Nanobody variants against an Aeribacillus YpoC-like domain-containing protein

The binder covers a surface of the Aeribacillus YpoC-like domain-containing protein where helices meet loops. The helices contribute mostly hydrophobic side chains, while the loops mix hydrophobic, polar and acidic ones. The binder is a nanobody of 122 residues. All complexes here are computer models, and all outcomes are predictions rather than measurements.

Target sequence: MFHLPEQFQNTAFFDEESVYLHPTDFFYYDLQYLAGMVDTRPWEASEQFLPKLFKQWKEIQTEIQRTITKPFKTDRQNMMTGICLYIQLLYWLNEKPVHSLHLDEIKKLDIAPVNIEDRLTFILKKPTQYHAYIQLNELFTETEKLFYKHQAIKKAKQKGASKNSG

Starting nanobody: QVQLQESGGGLVQPGGSLRLSCAASGFTLSNANNYWVRQAPGEGREWVSVIKRGGGRRYYADSVKGRFTIARDNVKNTLYLLMDSLKSDDTAVYYCAALRMSLGEQIFDFHWGQGTQVTVSS

Here is the predicted structure of the unmutated complex.
């Protein structure tokens, strides 16, 4: 049974001025790779690892919904956690580690929802607004569809390659 | 402009102690997470310890827990690694690193030092 990782608890995972590297931190594998470490590379095994990220989003989403206050404010820490998870998901879908949070770099990713730069800009401008949460959830839903579409295409090419190699 | 310079490495016998220093210039260490990373001969880099920005929560790799202590002097803008009970397996080049990351500012910056050699030899 998977537990919610420590980075999703009531501890500030990201504020605007802090970053860390620890086994419980977001971008842990990505930062280890960028630091030249020999360890797990989830973006090279996306079929195994991306479903785990979609599960983590459901857990974060549940917590966001539980903590919504009137008039429709979302918890900032939970939203920032969700945004970090989404950026990680998007890079890993593209078989790359997270190496930049700049939207100009993110928009260069080949597999992404339409208008990704504008949509992330909207979310980051006022992340505690309910519409930012709705947009983030739409991004997760769309990206999950892109992931399974990409997997289906990949499986079809593998079957076609086996028939053609004969 | 941004520089991290390690010092304090050297040759030490097993069971000995060393204090590594990392002087930072061009930025303030307490605005970033600060790390000690090591690379043994012929191996990849390994995280040793981290002290978080701000409140200074500290984390250690299992291989060094109880033997190493990370500290930051904000007045001197210097990061330290106090290494006790050294073993031959601790032989490595030790690097200081700093990471600042901010979603709102779209910052994802690593800064690395040049490294200092620690050799634990009987």
């Amino acid at each position: 049974m998977f537990h919610l990782p420590e980075q999703f608890q009531n501890t500030a995972f990201f504020d605007e001025e802090s970053v860390y590297l620890h086994p419980t931190d977001f971008f842990y594998y990505d930062l280890q790779y960028l630091a030249g470490m020999v360890d797990t590379r989830p973006w090279e095994a996306s079929e195994q690892f991306l479903p785990k990220l979609f599960k983590q989003w459901k857990e974060i989403q549940t917590e966001i919904q539980r903590t919504i206050t009137k008039p429709f404010k979302t918890d900032r820490q939970n939203m920032m956690t969700g945004i970090c998870l989404y950026i990680q998901l998007l890079y890993w879908l593209n078989e790359k580690p997270v190496h930049s949070l700049h939207l100009d770099e993110i928009k260069k990713l080949d597999i992404a929802p339409v208008n990704i730069e504008d949509r992330l800009t909207f979310i980051l401008k006022k992340p505690t607004q309910y519409h930012a949460y709705i947009q983030l959830n739409e991004l997760f839903t769309e990206t999950e569809k892109l992931f399974y579409k990409h997997q289906a295409i990949k499986k079809a090419k593998q079957k076609g390659a086996s028939k053609n190699s004969g | 402009q941004v520089q991290l310079q390690e010092s304090g490495g050297g040759l030490v016998q097993p069971g000995g102690s060393l204090r590594l220093s990392c002087a930072a210039s061009g930025f303030t260490l307490s605005n970033a997470n600060n790390y000690w990373v090591r690379q043994a001969p012929g191996e990849g880099r390994e995280w040793v310890s981290v002290i978080k920005r701000g409140g200074g929560r500290r984390y250690y790799a299992d291989s060094v827990k109880g033997r190493f202590t990370i500290a930051r002097d904000n007045v001197k803008n210097t990061l330290y690694l106090l290494m006790d009970s050294l073993k031959s397996d601790d032989t490595a080049v030790y690097y200081c690193a700093a990471l600042r990351m901010s979603l709102g500012e779209q910052i994802f910056d690593f800064h690395w030092g040049q490294g200092t050699q620690v050799t634990v030899s009987s």

Numbering is sequential along each chain and follows no antibody scheme. Every mutation is in the binder and is made on the running best, initially the starting nanobody.

1. Q: Should I expect F108R to leave binding intact, or change it? A: Change it, much for the worse, the prediction says. In CDR3, F108 nestles among target L31, L34 and the V98 to L101 loop. With arginine, no reliable pose emerges, probably because a charge suits this largely hydrophobic pocket poorly. F108 stays.

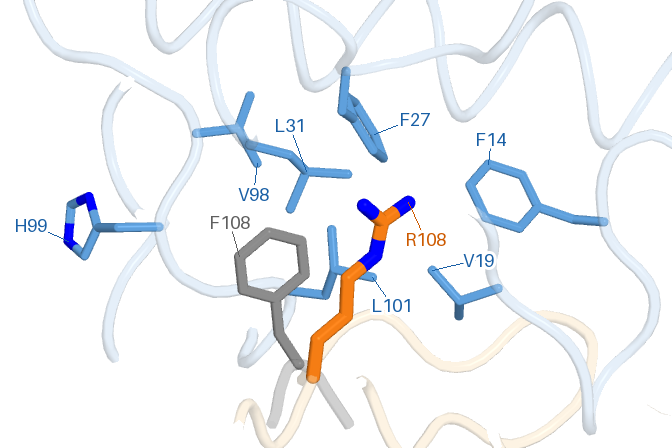
F108R overlaid on the earlier pose, with the old side chain gray, the new one orange, and target residues including L31, V98 and L101 blue. Each close-up shows one of several predicted models, with close polar atoms joined by dashes; only those that persist from model to model count as bonds in the text.

2. Q: Would you expect Y35T to help this binder engage the target? A: No, it is predicted to hinder engagement. Y35 in CDR1 rests against target Y20 and L21, whereas threonine reaches only Y20. The pose shifts, and binder L103 loses contact with target L101. Threonine seems too short to replace the ring, so Y35 stays.

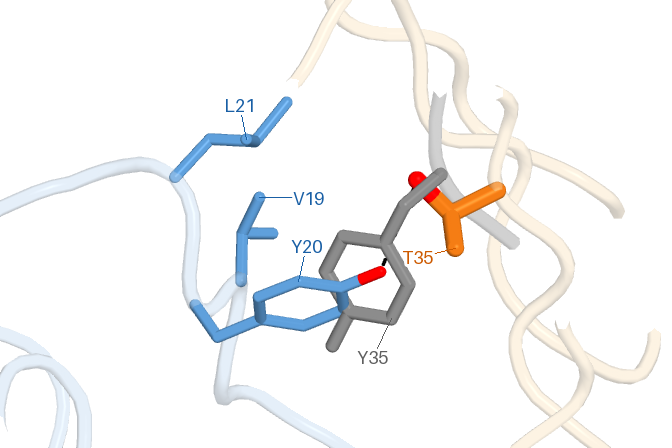
Y35T beside target V19, Y20 and L21.

3. Q: If R100D were made, would you call the result a stronger or weaker binder? A: Far weaker, by prediction. R100 in CDR3 has no steady target contact, yet the aspartate variant cannot be placed with confidence. The contacts do not explain this loss. R100 stays.

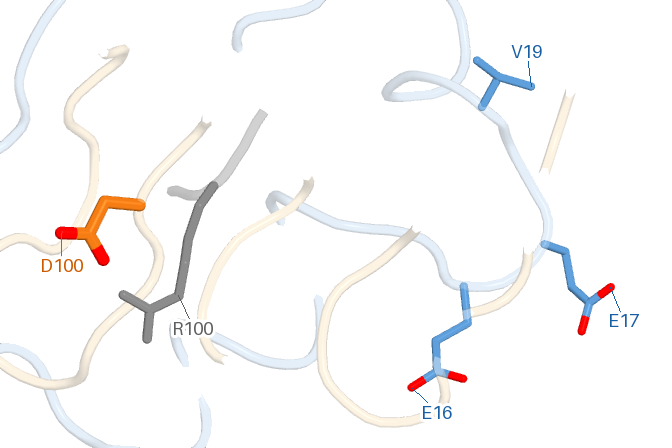
R100D with target E16, E17 and V19.

4. Q: What is the impact of S102V on binding strength? A: Predicted strength decreases sharply. S102 in CDR3 only grazes target L101, but valine leaves the binder without a dependable pose. Serine's small, polar side chain may matter more than that light contact suggests. The mutation is dropped.

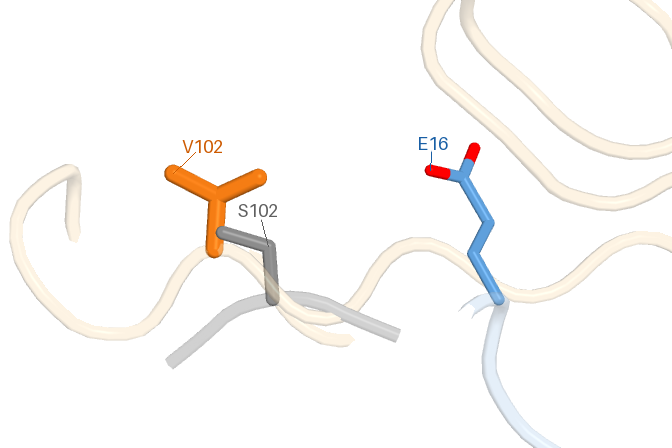
S102V with target E16.

5. Q: Should I expect K52L to preserve binding, or change it? A: Change it, with modelled binding far worse. K52 in CDR2 merely brushes target Y20, and the leucine variant has no convincing placement. So slight a contact cannot account for the result, though lysine's charge or hydrogen bonding may be involved. K52 stays.

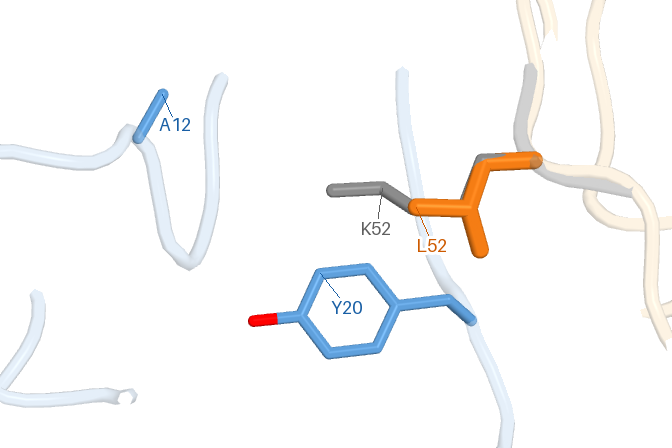
K52L overlaid on the earlier pose, with target A12 and Y20.

6. Q: Would you expect Q106V to help engagement? A: No, it is predicted to hinder it severely. Q106 in CDR3 lies along target L101, H102 and L103 and hydrogen bonds to the backbone of the last. Valine has neither the reach nor the amide, which may be why no reliable pose is found. Q106 stays.

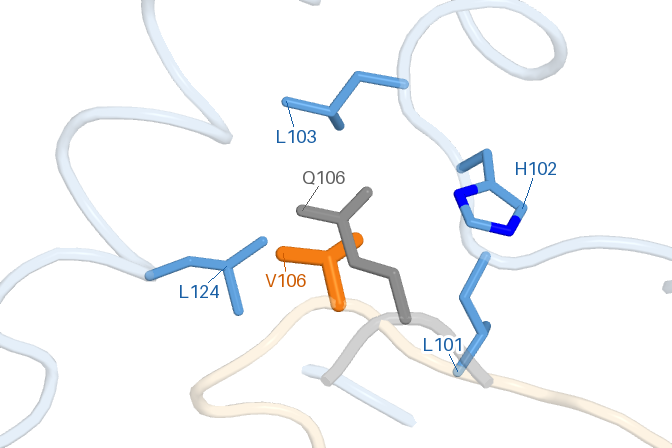
Q106V with target L101, H102, L103 and L124.

7. Q: Would F108H give a stronger or weaker binder? A: Much weaker, in the model. Histidine keeps a ring at the position that faces target L31, L34 and L101, but the pose becomes uncertain. The pocket apparently needs phenylalanine's size and hydrophobicity, which a smaller, polar ring lacks. F108 is retained.

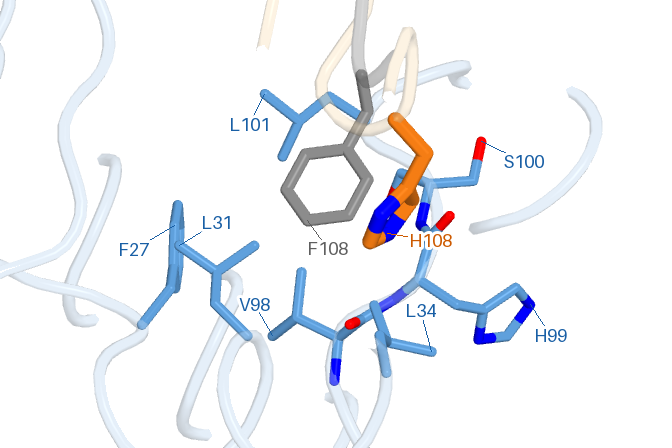
F108H overlaid on the earlier pose, among target residues including F27, L31, L34 and L101.

8. Q: How does S102G affect binding strength? A: Computed strength decreases greatly. Removing the side chain that skims target L101 leaves no trustworthy pose. Since glycine fails as valine does, crowding alone is an unlikely explanation; serine may supply a useful hydroxyl or help shape the loop. S102 stays.

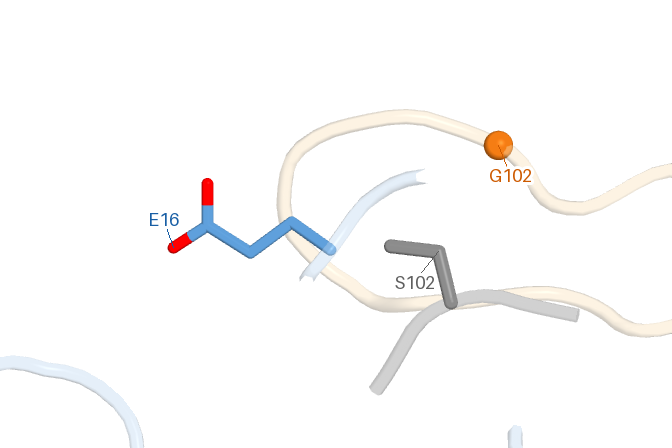
S102G overlaid on the earlier pose, with target E16.

9. Q: Should I expect Y35D to leave binding intact, or change it? A: Change it, and the predicted loss is large. Tyrosine's packing against target Y20 and L21 gives way to an uncertain pose. Aspartate is short, like threonine, and probably pays a further cost for bringing a charge against these side chains. Y35 stays.

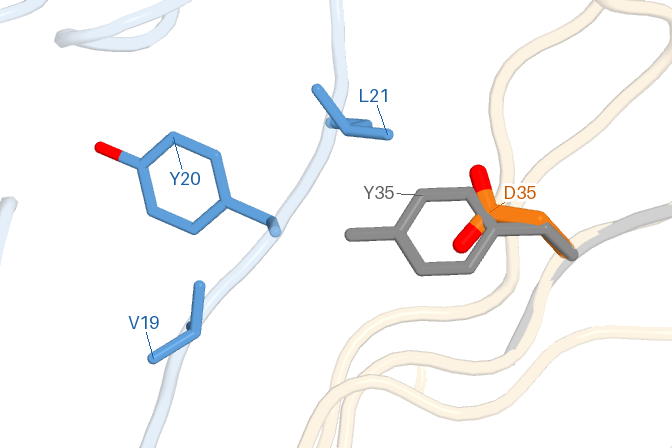
Y35D overlaid on the earlier pose, with target V19, Y20 and L21.

10. Q: Would you expect Q106S to help the binder engage? A: No, modelled engagement is far poorer, with no dependable pose. Serine can form hydrogen bonds, but is probably too short to reach the backbone of target L103 while covering target L101 and H102. Polarity alone seems insufficient, and Q106 is kept.

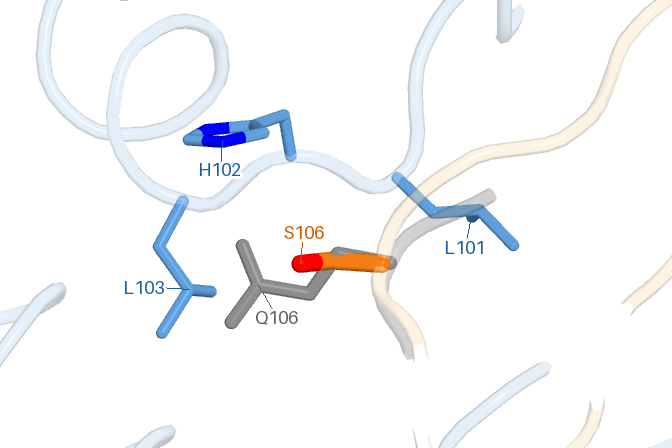
Q106S overlaid on the earlier pose, with target L101, H102 and L103.

11. Q: If Y35E were made, would the binder be stronger or weaker? A: Far weaker, as predicted. No credible pose replaces the one in which tyrosine meets target Y20 and L21. Glutamate's extra length over aspartate brings no rescue, suggesting that this spot prefers a broad, uncharged side chain. Y35 remains.

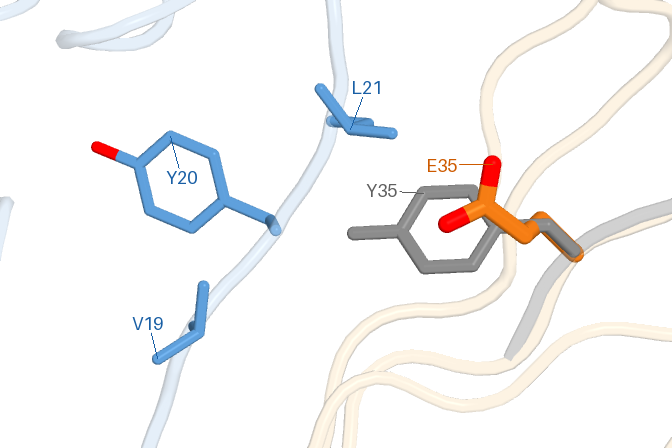
Y35E overlaid on the earlier pose, with target V19, Y20 and L21.

12. Q: What is the impact of L99Y on binding strength? A: Predicted strength is about the same. Leucine and tyrosine at this CDR3 position both lean on target L31, although binder V37 loses its contact with target M37. There appears to be room for a ring but no net gain from it. The running best keeps L99.

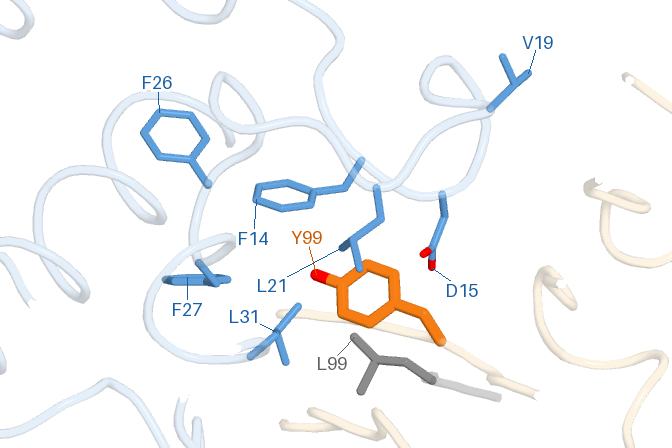
L99Y among target residues including F14, L21, F27 and L31.

13. Q: Should I expect S102T to preserve binding, or change it? A: Change it, with computed binding far worse. Threonine retains a hydroxyl, yet the binder cannot be reliably placed. Serine's faint contact with target L101 offers little explanation; perhaps the loop needs a hydroxyl without a neighboring methyl branch. S102 stays.

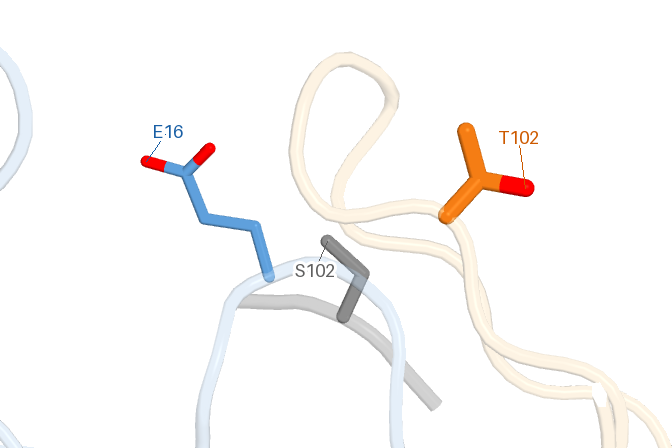
S102T overlaid on the earlier pose, with target E16.

14. Q: Would you expect L103I to help engagement? A: Yes, it is predicted to help. Binder L103 in CDR3 contacts target M80, I83, C84 and L101; isoleucine gives up I83 but adds F14 and F27. The pose shifts, with binder N33 and Y35 gaining hydrogen bonds to the backbone of target S18 and V19, respectively, and binder V50 meeting target V19. Moving a branch in the side chain may thus seat the whole nanobody better. This variant becomes the running best.

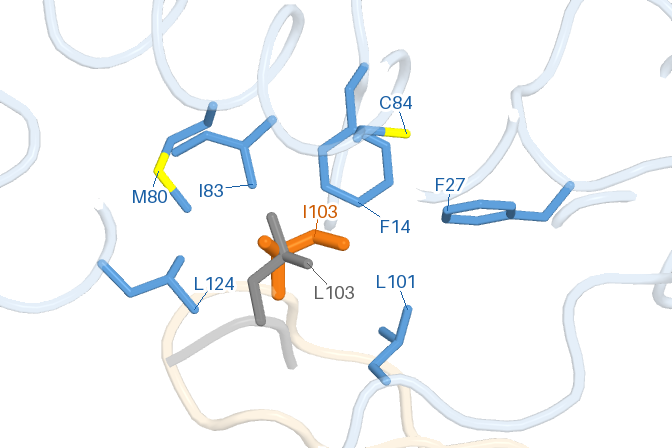
L103I among target residues including F14, F27, M80, I83 and C84.

15. Q: Would N33S+S102N+G104D give a stronger or weaker binder? A: Far weaker, the model indicates. In the running best, N33 in CDR1 hydrogen bonds to the backbone of target S18, and S102 to target E16. Both bonds vanish: S33 has no steady contact, and N102 only grazes target L101. In CDR3, D104 forms a salt bridge with target R76, where glycine just brushed target M80. Binder Y35 also loses its hold on target V19 and L21, and binder K52 its bond to the backbone of target E17. These losses seem to outweigh the new bridge, but no single mutation can be blamed. None is kept.

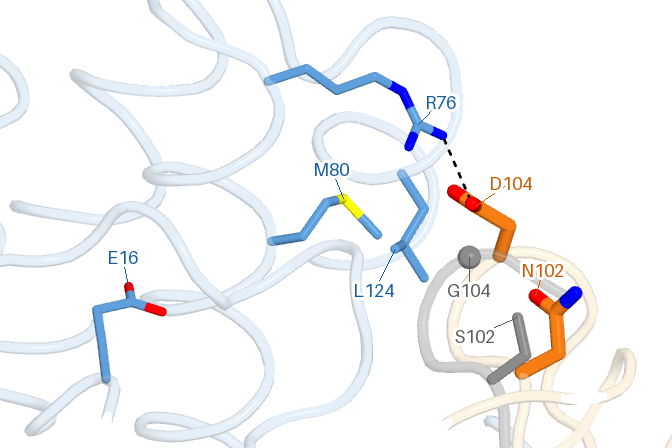
G104D and S102N with target E16, R76, M80 and L124.

16. Q: How does A32Y+M101I+G104E affect binding strength? A: Predicted strength increases. Binder position 32 in CDR1 has no steady contact before or after. I101 in CDR3 keeps methionine's contacts with target Y20, F27 and L31, but not F14 and L101. E104 forms a salt bridge with target R76 and lies against M80. As the pose shifts, binder F108 gains target F27, binder V50 loses target L21, and binder K52 and R53 lose their bonds to target E17. This comparison cannot divide the credit, and all three mutations enter the running best.

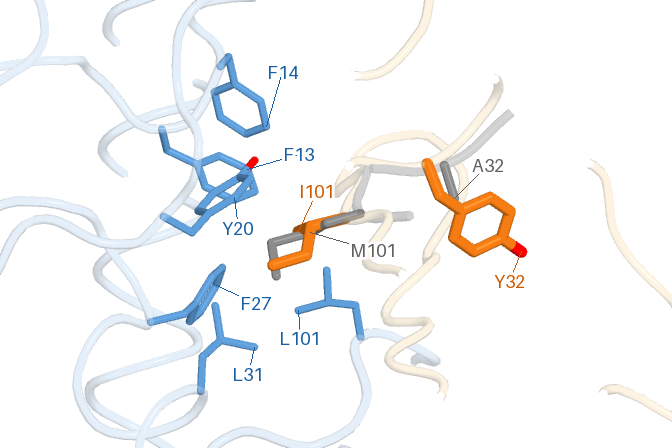
M101I and A32Y with target residues including F14, Y20, F27 and L31.

17. Q: Should I expect E104G to leave binding intact, or change it? A: Change it, for the better, according to the prediction. Restoring glycine gives up the bridge to target R76 and the packing against M80, leaving a faint touch on target E16. The pose shifts, and binder K52 regains its hydrogen bond to the backbone of target E17, R53 its salt bridge with that residue, and I101 contact with target F14. Binder R45 and Q106 lose contact with target G36 and H102, respectively. The R76 bridge may have held the binder away from a better overall fit. This variant becomes the running best.

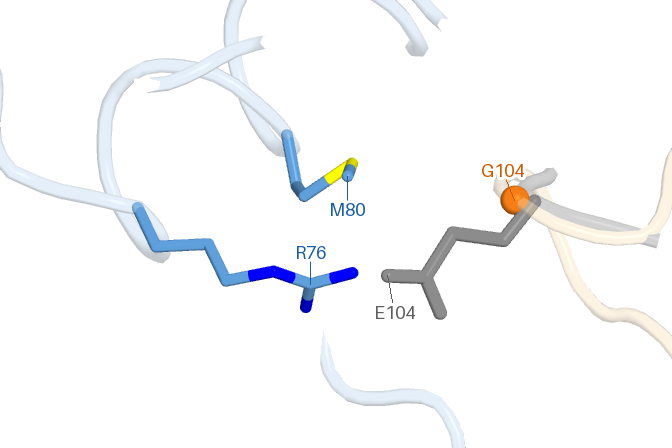
E104G with target R76 and M80.

The best design overall carries A32Y+M101I+L103I and is predicted to bind far better than the start. L103I helps on its own, while A32Y and M101I can be credited only as a pair.

Final sequence: QVQLQESGGGLVQPGGSLRLSCAASGFTLSNYNNYWVRQAPGEGREWVSVIKRGGGRRYYADSVKGRFTIARDNVKNTLYLLMDSLKSDDTAVYYCAALRISIGEQIFDFHWGQGTQVTVSS

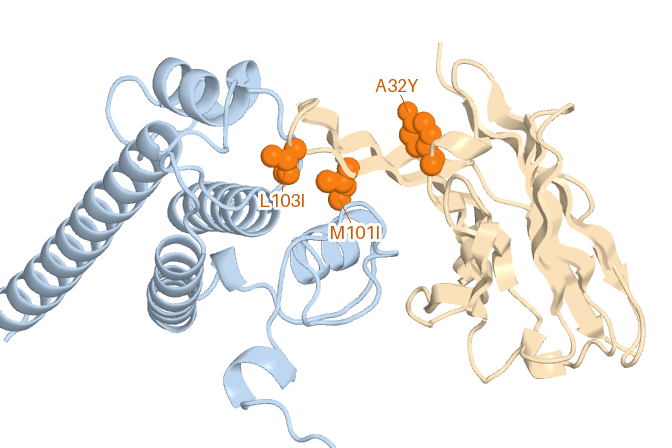
The whole final complex, with the target pale blue, the binder pale orange, and the side chains changed by A32Y+M101I+L103I as orange spheres.

Against this target, the predictions favor a hydrophobic CDR3 core. Binder F108 fills the pocket around target L31, L34 and L101, flanked by binder L99 and F110. Binder I101 and I103 meet target F14 and F27, with I103 extending to target M80, I83 and C84. Framework V37, R45, W47 and W112 cover the area around target A35 and M37.

Around that core, they favor well-placed polar groups: binder Y35 against target V19 and L21, the long amide of Q106 at the backbone of target L103, and the small hydroxyl of S102 at target E16. Binder N33 bonds to the backbone of target S18, and the basic K52 and R53 engage target E17. Binder R100 is best retained, although its role is unexplained.

The predictions argue against polar replacements at binder position 108, short or acidic side chains at 35, shorter ones at 106, leucine at 52, and even conservative changes at 102. At 104 they prefer glycine to glutamate, so an added salt bridge should be weighed against the contacts lost elsewhere.